# Side-chain replacements in a minibinder against NEQ009

The starting design is a 90-residue minibinder with two helices and three strands, modelled against the target NEQ009.

Target sequence: MKEIEQVIEEFNRLHKANCKLLEIKDDTIIVLFSGHICFTCGTYDYFEDLAVLLSEKLNKQYGVEKYEQLNGDYIVYYKPKEKIKQTKRDIKVIFFQI

Starting binder sequence: GPIDEERLEEVLRELVEADEDTVLAIIINVPSERLARRIARLVARLLRRLAREEMAKRKGKKPFTLRLRFRRYRYRGRIRIRFRIRKVLV

Backbone model:
Amino acid sequence: MKEIEQVIEEFNRLHKANCKLLEIKDDTIIVLFSGHICFTCGTYDYFEDLAVLLSEKLNKQYGVEKYEQLNGDYIVYYKPKEKIKQTKRDIKVIFFQI
Amino acid sequence: GPIDEERLEEVLRELVEADEDTVLAIIINVPSERLARRIARLVARLLRRLAREEMAKRKGKKPFTLRLRFRRYRYRGRIRIRFRIRKVLV
């Protein structure tokens, strides 16, 4: 839990965001997204950016399972990638070494 | 060179040649802004070339579009470039 909160705090600093951990239920990490990053055509990119930071911190591949819009905010559900069923949102993430 | 261009091209080709709508994200951490700009130009050039080649092979078939977005930000003493490339079959 503290590790996940630390990642969210880092994300908020990097992107001047106001995300909050709502709940960890089983292997699902539930995050509230609010503020300016919710009102851009790149909002989903921010959801994915947090997934990357979580994956790095937890040394396990996380992805966005789903999200829900709530009065200008978003509730975003993150799961280990192996537990996310095949969807049209299946995004492959590749790292390069430099 | 500073990046494995063969692997990068192979990864981009897989996206360009996909038979369905597809999204690929690529994350590259680089030591300098100059290298970040060079890598961004490389990715854009490779995508344009691969797209032209794939369109030529698809003569008489459904066309497709590719959209490249990227953001750069300082991350743990380096610059992180996050590319997002979306293929949409028309």

The binder's first strand pairs with the target strand running from Lys92 to Phe96, and its first helix covers target Ile94 and Phe96. Arginines on its other strands face an acidic helical surface formed by target Asp45, Glu48, Asp49 and Glu56.

All structures and effects here come from computation, not experiment. Every replacement is in the binder, and each candidate is compared with the parent sequence, the best design up to that point.

## Gln26 and Lys76

With glutamine in place of Ile26 and lysine in place of Arg76, predicted affinity falls. In the parent, Ile26 rests against target Phe96 and Arg76 pairs with target Glu10. The candidate cannot be placed reliably, perhaps because polar glutamine suits the aromatic ring poorly, and it is dropped.

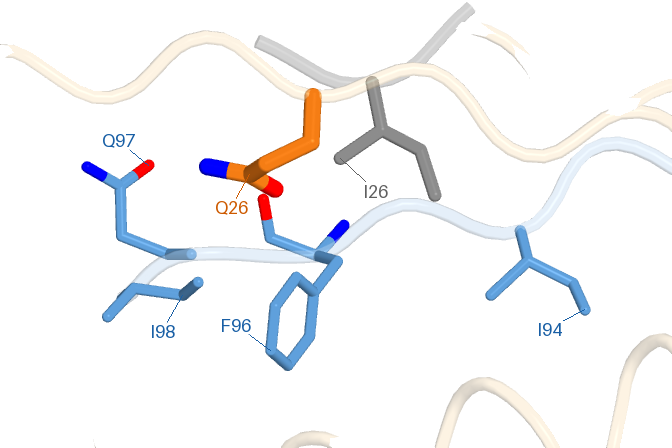
Glutamine in place of binder Ile26 near target Ile94 and Phe96, with the old side chain gray, the new one orange and target residues blue. Each close-up shows one of several predicted models, with close polar atoms joined by dashes; a bond that most other predictions lack is treated as absent in the text.

## Glu71, Met74, Glu80 and His84

Per the model, glutamate in place of Arg71 and Arg80, methionine in place of Arg74 and histidine in place of Arg84 together probably impair recognition. Binder arginines 71, 80 and 84 form salt bridges with the target's acidic helices, which the new glutamates would plausibly repel. No dependable binding mode emerges, and the parent stays.

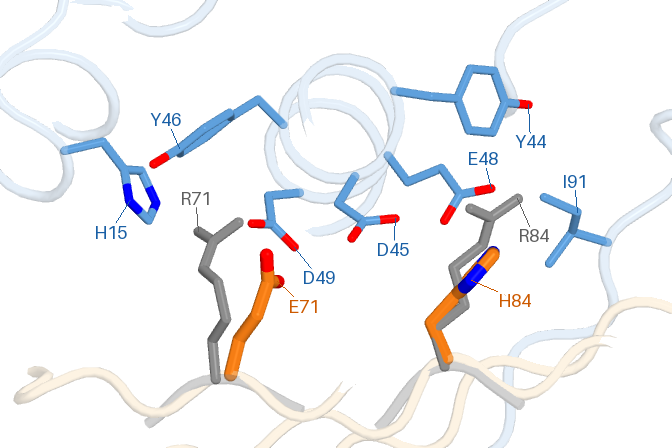
Binder Glu71 and His84, laid onto the parent's pose, near target Asp45, Tyr46, Glu48 and Asp49.

## Leu3, Met25, Asn26 and Ser82

The candidate with leucine in place of Ile3, methionine in place of Ala25, asparagine in place of Ile26 and serine in place of Arg82 shows a predicted loss in affinity. Its position on the target is uncertain, and it is discarded. It again puts a polar group beside target Phe96 and removes the arginine bridging target Glu48 and Asp49; either could matter.

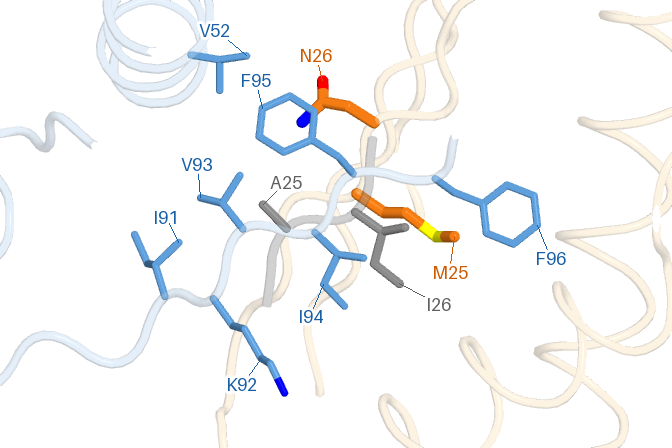
Binder Met25 and Asn26 beside target Val52 and the strand from Ile91 to Phe96.

## Ser22, Ile25, Leu78 and Met82

If serine were put in place of Thr22, isoleucine in place of Ala25, leucine in place of Arg78 and methionine in place of Arg82, binding would be expected to improve. Binder Ile25 retains the backbone bonds to target Lys92 and Ile94 and the contact with Val93. Met82 trades salt bridges for packing against target Asp49 and Val52, while Leu78 gives up a hydrogen bond to target Ile98 and Ser22 makes no lasting contact.

Binder Val23 also gains a backbone bond to target Lys92. Longer strand pairing and added nonpolar surface may explain the gain, although no replacement is isolated. This candidate becomes the parent sequence.

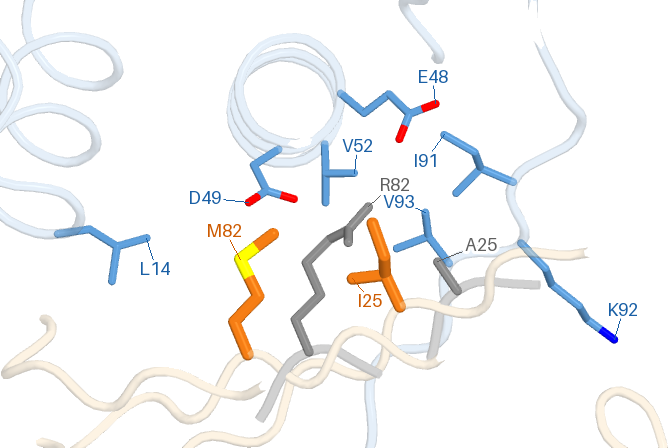
Binder Ile25 and Met82 near target Asp49, Val52, Ile91 and Val93.

## Arg14 and Thr25

With arginine in place of Glu14 and threonine in place of Ile25, computed affinity drops. Both weaken ties to target Lys92: the charge reversal removes a salt bridge, and Thr25 loses a backbone bond while still touching target Val93. Neither is kept.

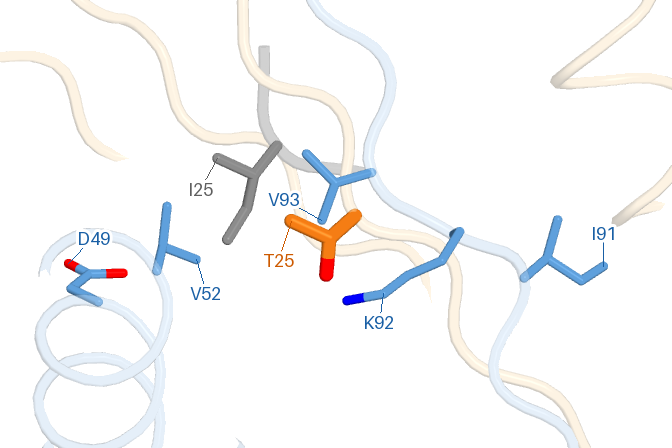
Threonine in place of binder Ile25 near target Val52, Ile91 and Val93.

## Ile24 and Lys73

Per the model, isoleucine in place of Leu24 and lysine in place of Tyr73 probably impair recognition severely. Binder position 24 shifts from target Lys92 to Ile94. Lys73 still reaches target Leu14, but a flexible charged chain may cover it less well than a ring. The parent is retained.

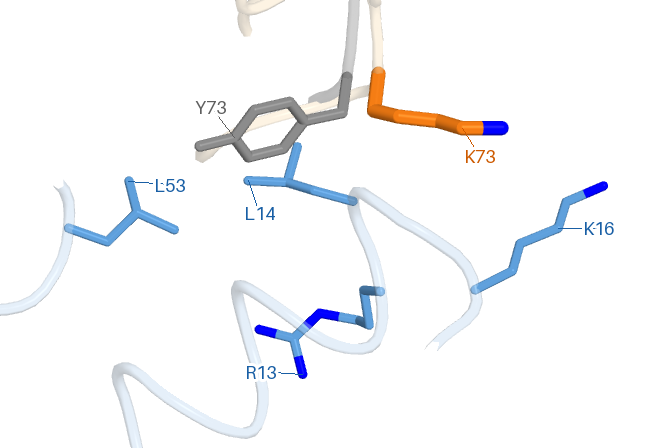
Lysine in place of binder Tyr73 near target Leu14 and Leu53.

## Met25 and Leu39

The candidate with methionine in place of Ile25 and leucine in place of Ile39 shows essentially no change in predicted affinity. Binder Met25 preserves the strand pairing and also reaches target Val52, suggesting room for another nonpolar shape. Position 39 only grazes target Ile98 either way. The parent stands.

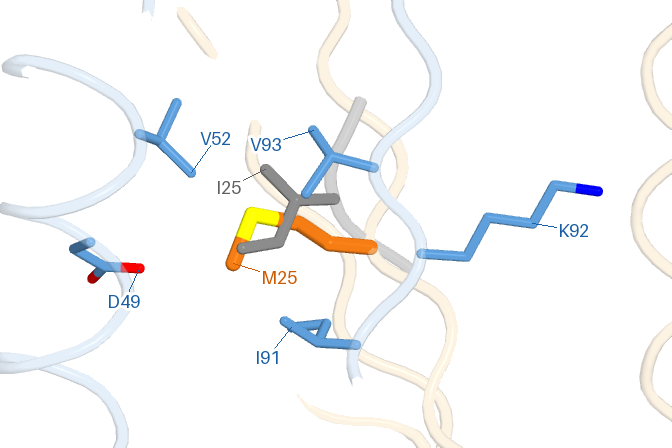
Methionine in place of binder Ile25 near target Val52 and Val93.

## Arg14 and Lys84

If arginine were put in place of Glu14 and lysine in place of Arg84, predicted binding would be badly compromised. In the parent, Glu14 pairs with target Lys92, and Arg84 engages target Asp45, Glu48 and Asp49. Lysine keeps the charge but offers fewer hydrogen-bonding directions. Without a reliable modelled complex the cause remains open, and the candidate is dropped.

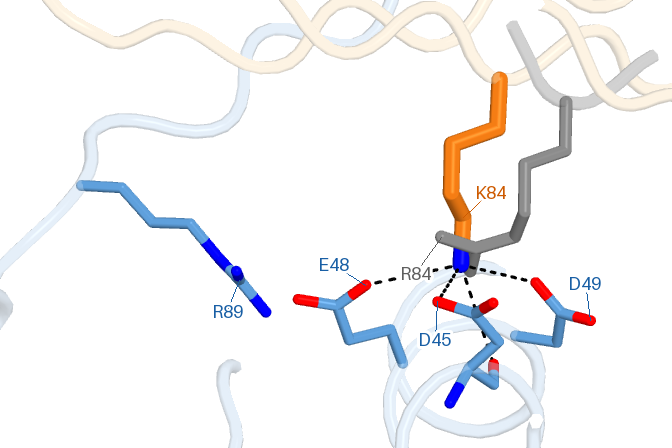
Lysine in place of binder Arg84 near target Asp45, Glu48, Asp49 and Arg89.

## Val27 and Thr71

With valine in place of Ile27 and threonine in place of Arg71, modelled affinity falls. Binder Val27 keeps the backbone bonds to target Ile94 and Phe96 and the packing against Phe95. Thr71 loses the arginine's contact with target Leu14, making it the likelier cause. The parent is unchanged.

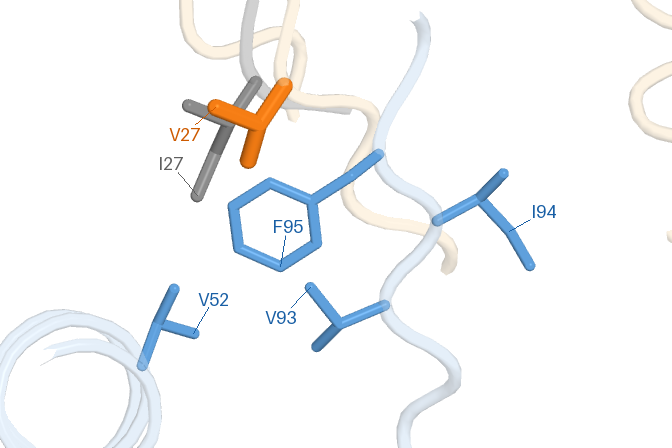
Valine in place of binder Ile27 near target Val52 and Phe95.

## His84 and Asp86

Per the model, histidine in place of Arg84 and aspartate in place of Arg86 probably enhance recognition greatly. Both arginines lie near target Arg89, a like charge. Binder Asp86 turns that encounter into a salt bridge, while His84 exchanges its predecessor's salt bridges for hydrogen bonds to target Asp45 and Asp49. Relief of repulsion is a plausible explanation, and both replacements enter the parent sequence.

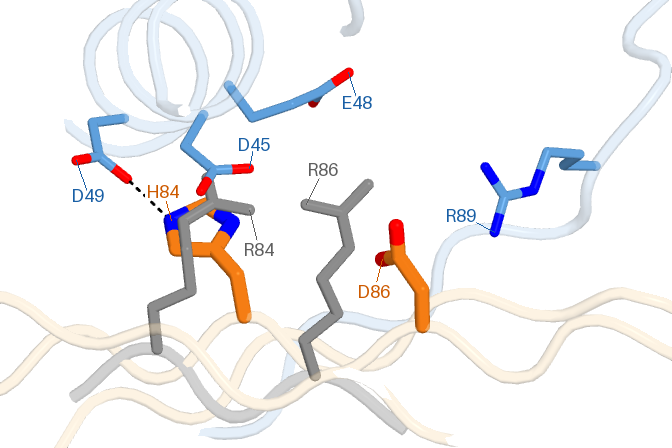
Binder His84 and Asp86 near target Asp45, Glu48, Asp49 and Arg89.

## Leu26 and Tyr29

The candidate with leucine in place of Ile26 and tyrosine in place of Asn29 shows a large predicted loss in affinity. Binder Leu26 adds target Ile94 to its Phe96 contact. Tyr29, where asparagine is barely engaged, hydrogen-bonds to target Glu56 and pairs with the backbone of Phe96 and Ile98. These added contacts do not explain the loss, and the candidate is discarded.

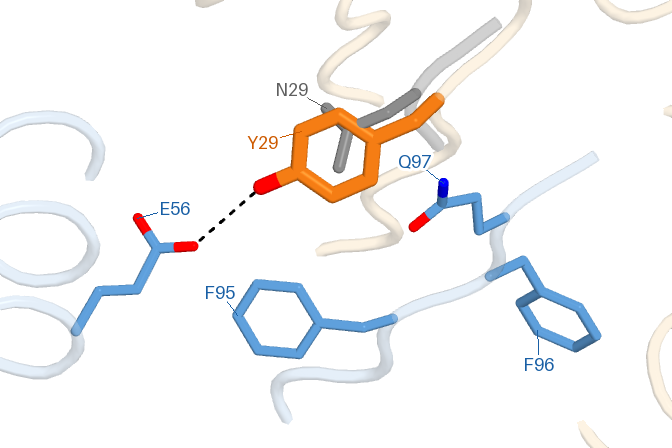
Tyrosine in place of binder Asn29 near target Glu56, Phe96 and Gln97.

## Val27 and Ala30

If valine were put in place of Ile27 and alanine in place of Val30, binding would be expected to improve. Binder Val27 keeps its strand pairing and its contact with target Phe95 but releases Val52, and Ala30 largely withdraws from target Ile98. The contacts do not account for the gain, though it supports suspecting Thr71 in the earlier Val27 candidate. This becomes the parent sequence.

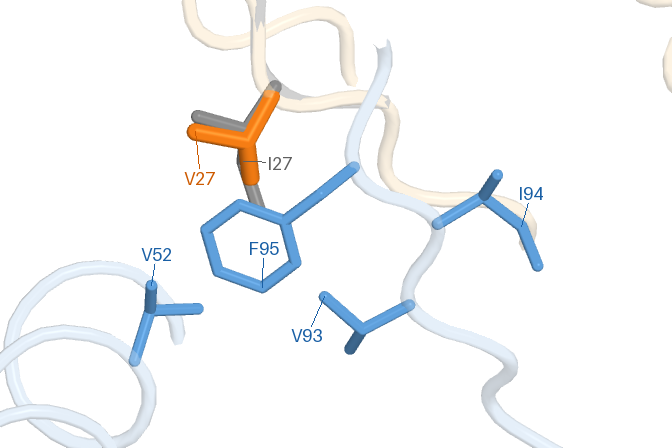
Valine in place of binder Ile27 beside target Val52, Val93 and Phe95.

## Ala6 and Arg84

With alanine in place of Glu6 and arginine in place of His84, predicted affinity falls sharply. Binder position 6 has no lasting target contact either way. Arg84 pairs with target Asp45 but loses the hydrogen bond to Asp49 and again approaches Arg89, suggesting that histidine better suits these mixed charges. The parent stays.

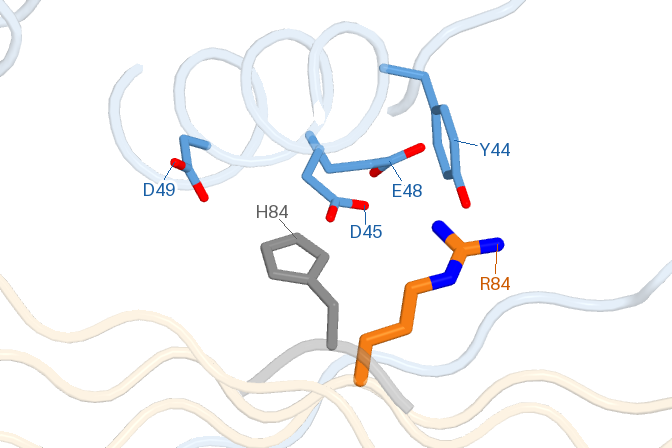
Arginine in place of binder His84 near target Asp45, Glu48 and Asp49.

## Asn14, Gln69, Met74 and Ala76

Per the model, asparagine in place of Glu14, glutamine in place of Arg69, methionine in place of Arg74 and alanine in place of Arg76 probably impair recognition. Salt bridges to target Lys92, Asp45 and Glu10 disappear, while position 74 remains marginal. Binder Arg67 takes over at target Asp45, apparently without compensating. None is carried forward.

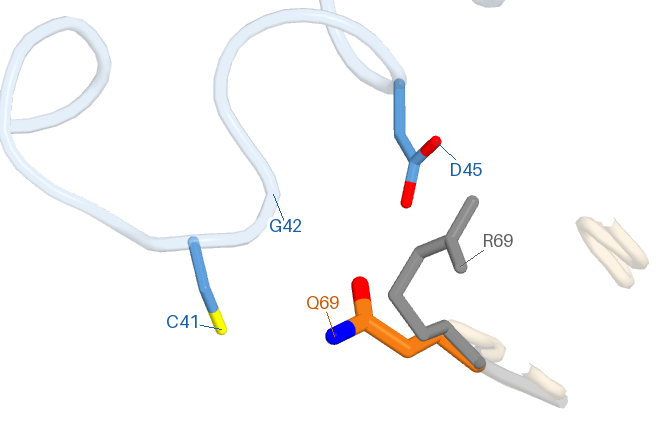
Glutamine in place of binder Arg69 near target Cys41, Gly42 and Asp45.

## Met71 and Leu73

The candidate with methionine in place of Arg71 and leucine in place of Tyr73 shows a large computed loss in affinity. Binder Met71 touches target His15 and Tyr46 but cannot form the salt bridge to Asp49. Leu73 keeps target His15 but loses Leu14. Nonpolar bulk alone seems insufficient here, and the parent is retained.

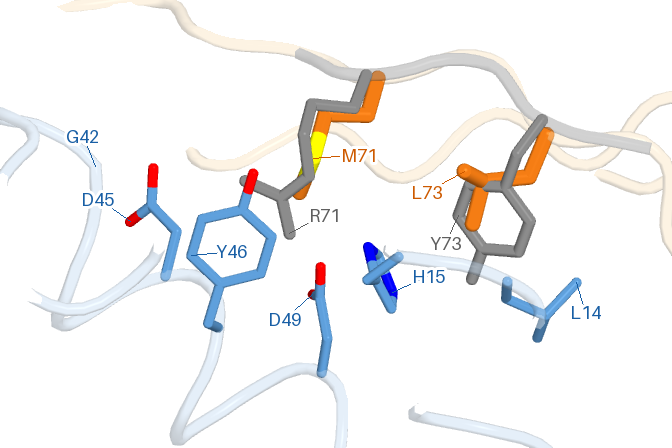
Binder Met71 and Leu73 near target Leu14, His15, Tyr46 and Asp49.

## His25 and Leu28

If histidine were put in place of Ile25 and leucine in place of Ile28, predicted binding would be strongly compromised. Both keep their partners, including target Ile91 and Val93 for His25 and target Phe96 and Ile98 for Leu28, so the contacts offer no explanation. Isoleucine's preference for strands may contribute. Neither is kept.

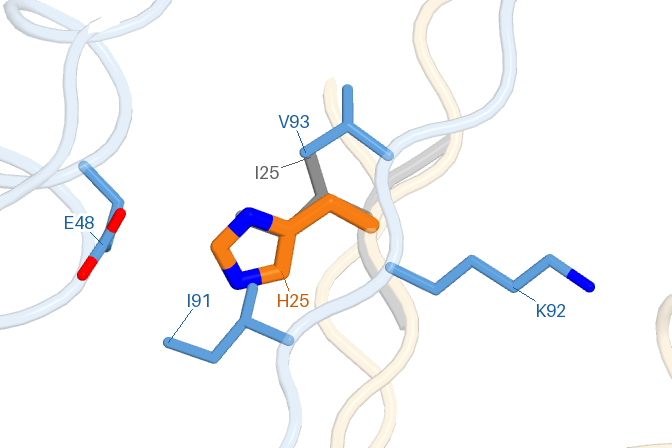
Histidine in place of binder Ile25 near target Glu48, Ile91 and Val93.

## Leu7 and Ile35

With leucine in place of Arg7 and isoleucine in place of Leu35, predicted affinity stays about where it was. Binder Leu7 still lies against target Phe96 but lacks the hydrogen bond to the Phe95 backbone, which thus appears dispensable. Position 35 only brushes target Ile98, and the parent stands.

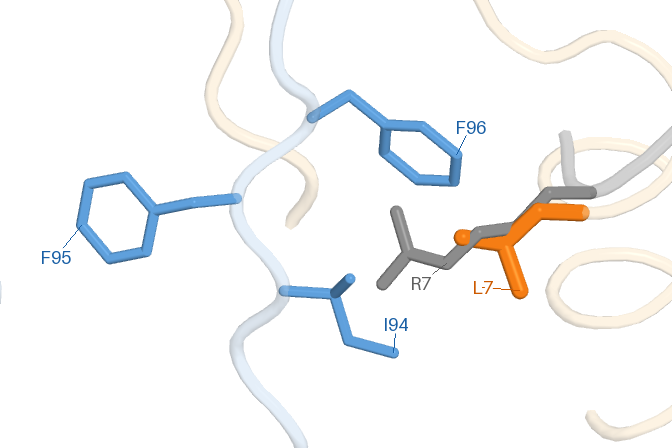
Leucine in place of binder Arg7 near target Ile94, Phe95 and Phe96.

## The resulting design and the target's preferences

The best design carries Ser22, Ile25, Val27, Ala30, Leu78, Met82, His84 and Asp86. Its interface is modelled with confidence, and it is predicted to bind far better than the starting design.

Final binder sequence: GPIDEERLEEVLRELVEADEDSVLIIVINAPSERLARRIARLVARLLRRLAREEMAKRKGKKPFTLRLRFRRYRYRGLIRIMFHIDKVLV

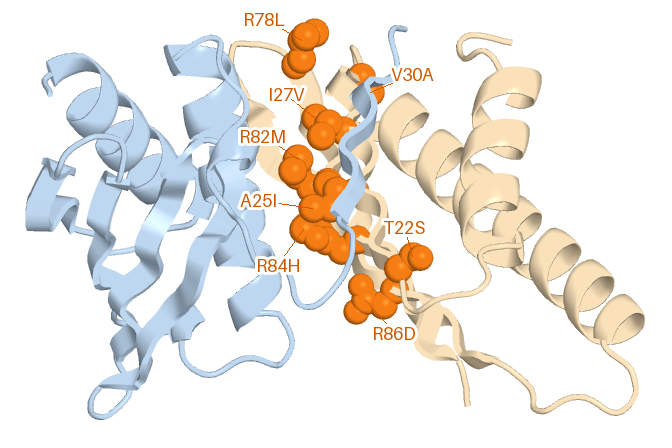
The final complex, with the target pale blue, the binder pale orange and side chains that differ from the start as orange spheres.

The predictions favor a nonpolar binder strand at positions 23 to 28, paired with the target backbone from Asp90 to Phe96. Isoleucine or methionine suits binder position 25, valine suffices at 27, and isoleucines at 26 and 28 cover target Phe96. Binder Tyr73 and Tyr75 cover target Leu14, and Met82 meets target Val52.

Around this core, the predictions favor matched charges: binder Glu14 opposite target Lys92, and binder arginines 69, 71, 76 and 80 opposite target Asp45, Asp49, Glu10 and Glu56. Near target Arg89 they favor His84 with Asp86, although the Asp86 salt bridge is not among the final model's main contacts.

Since replacements are tested in groups, the warnings are inferences. The predictions argue against polar side chains at binder positions 25 and 26, positive charge near target Arg89 or Lys92, and removal of binder Glu14, Arg71 or Tyr73.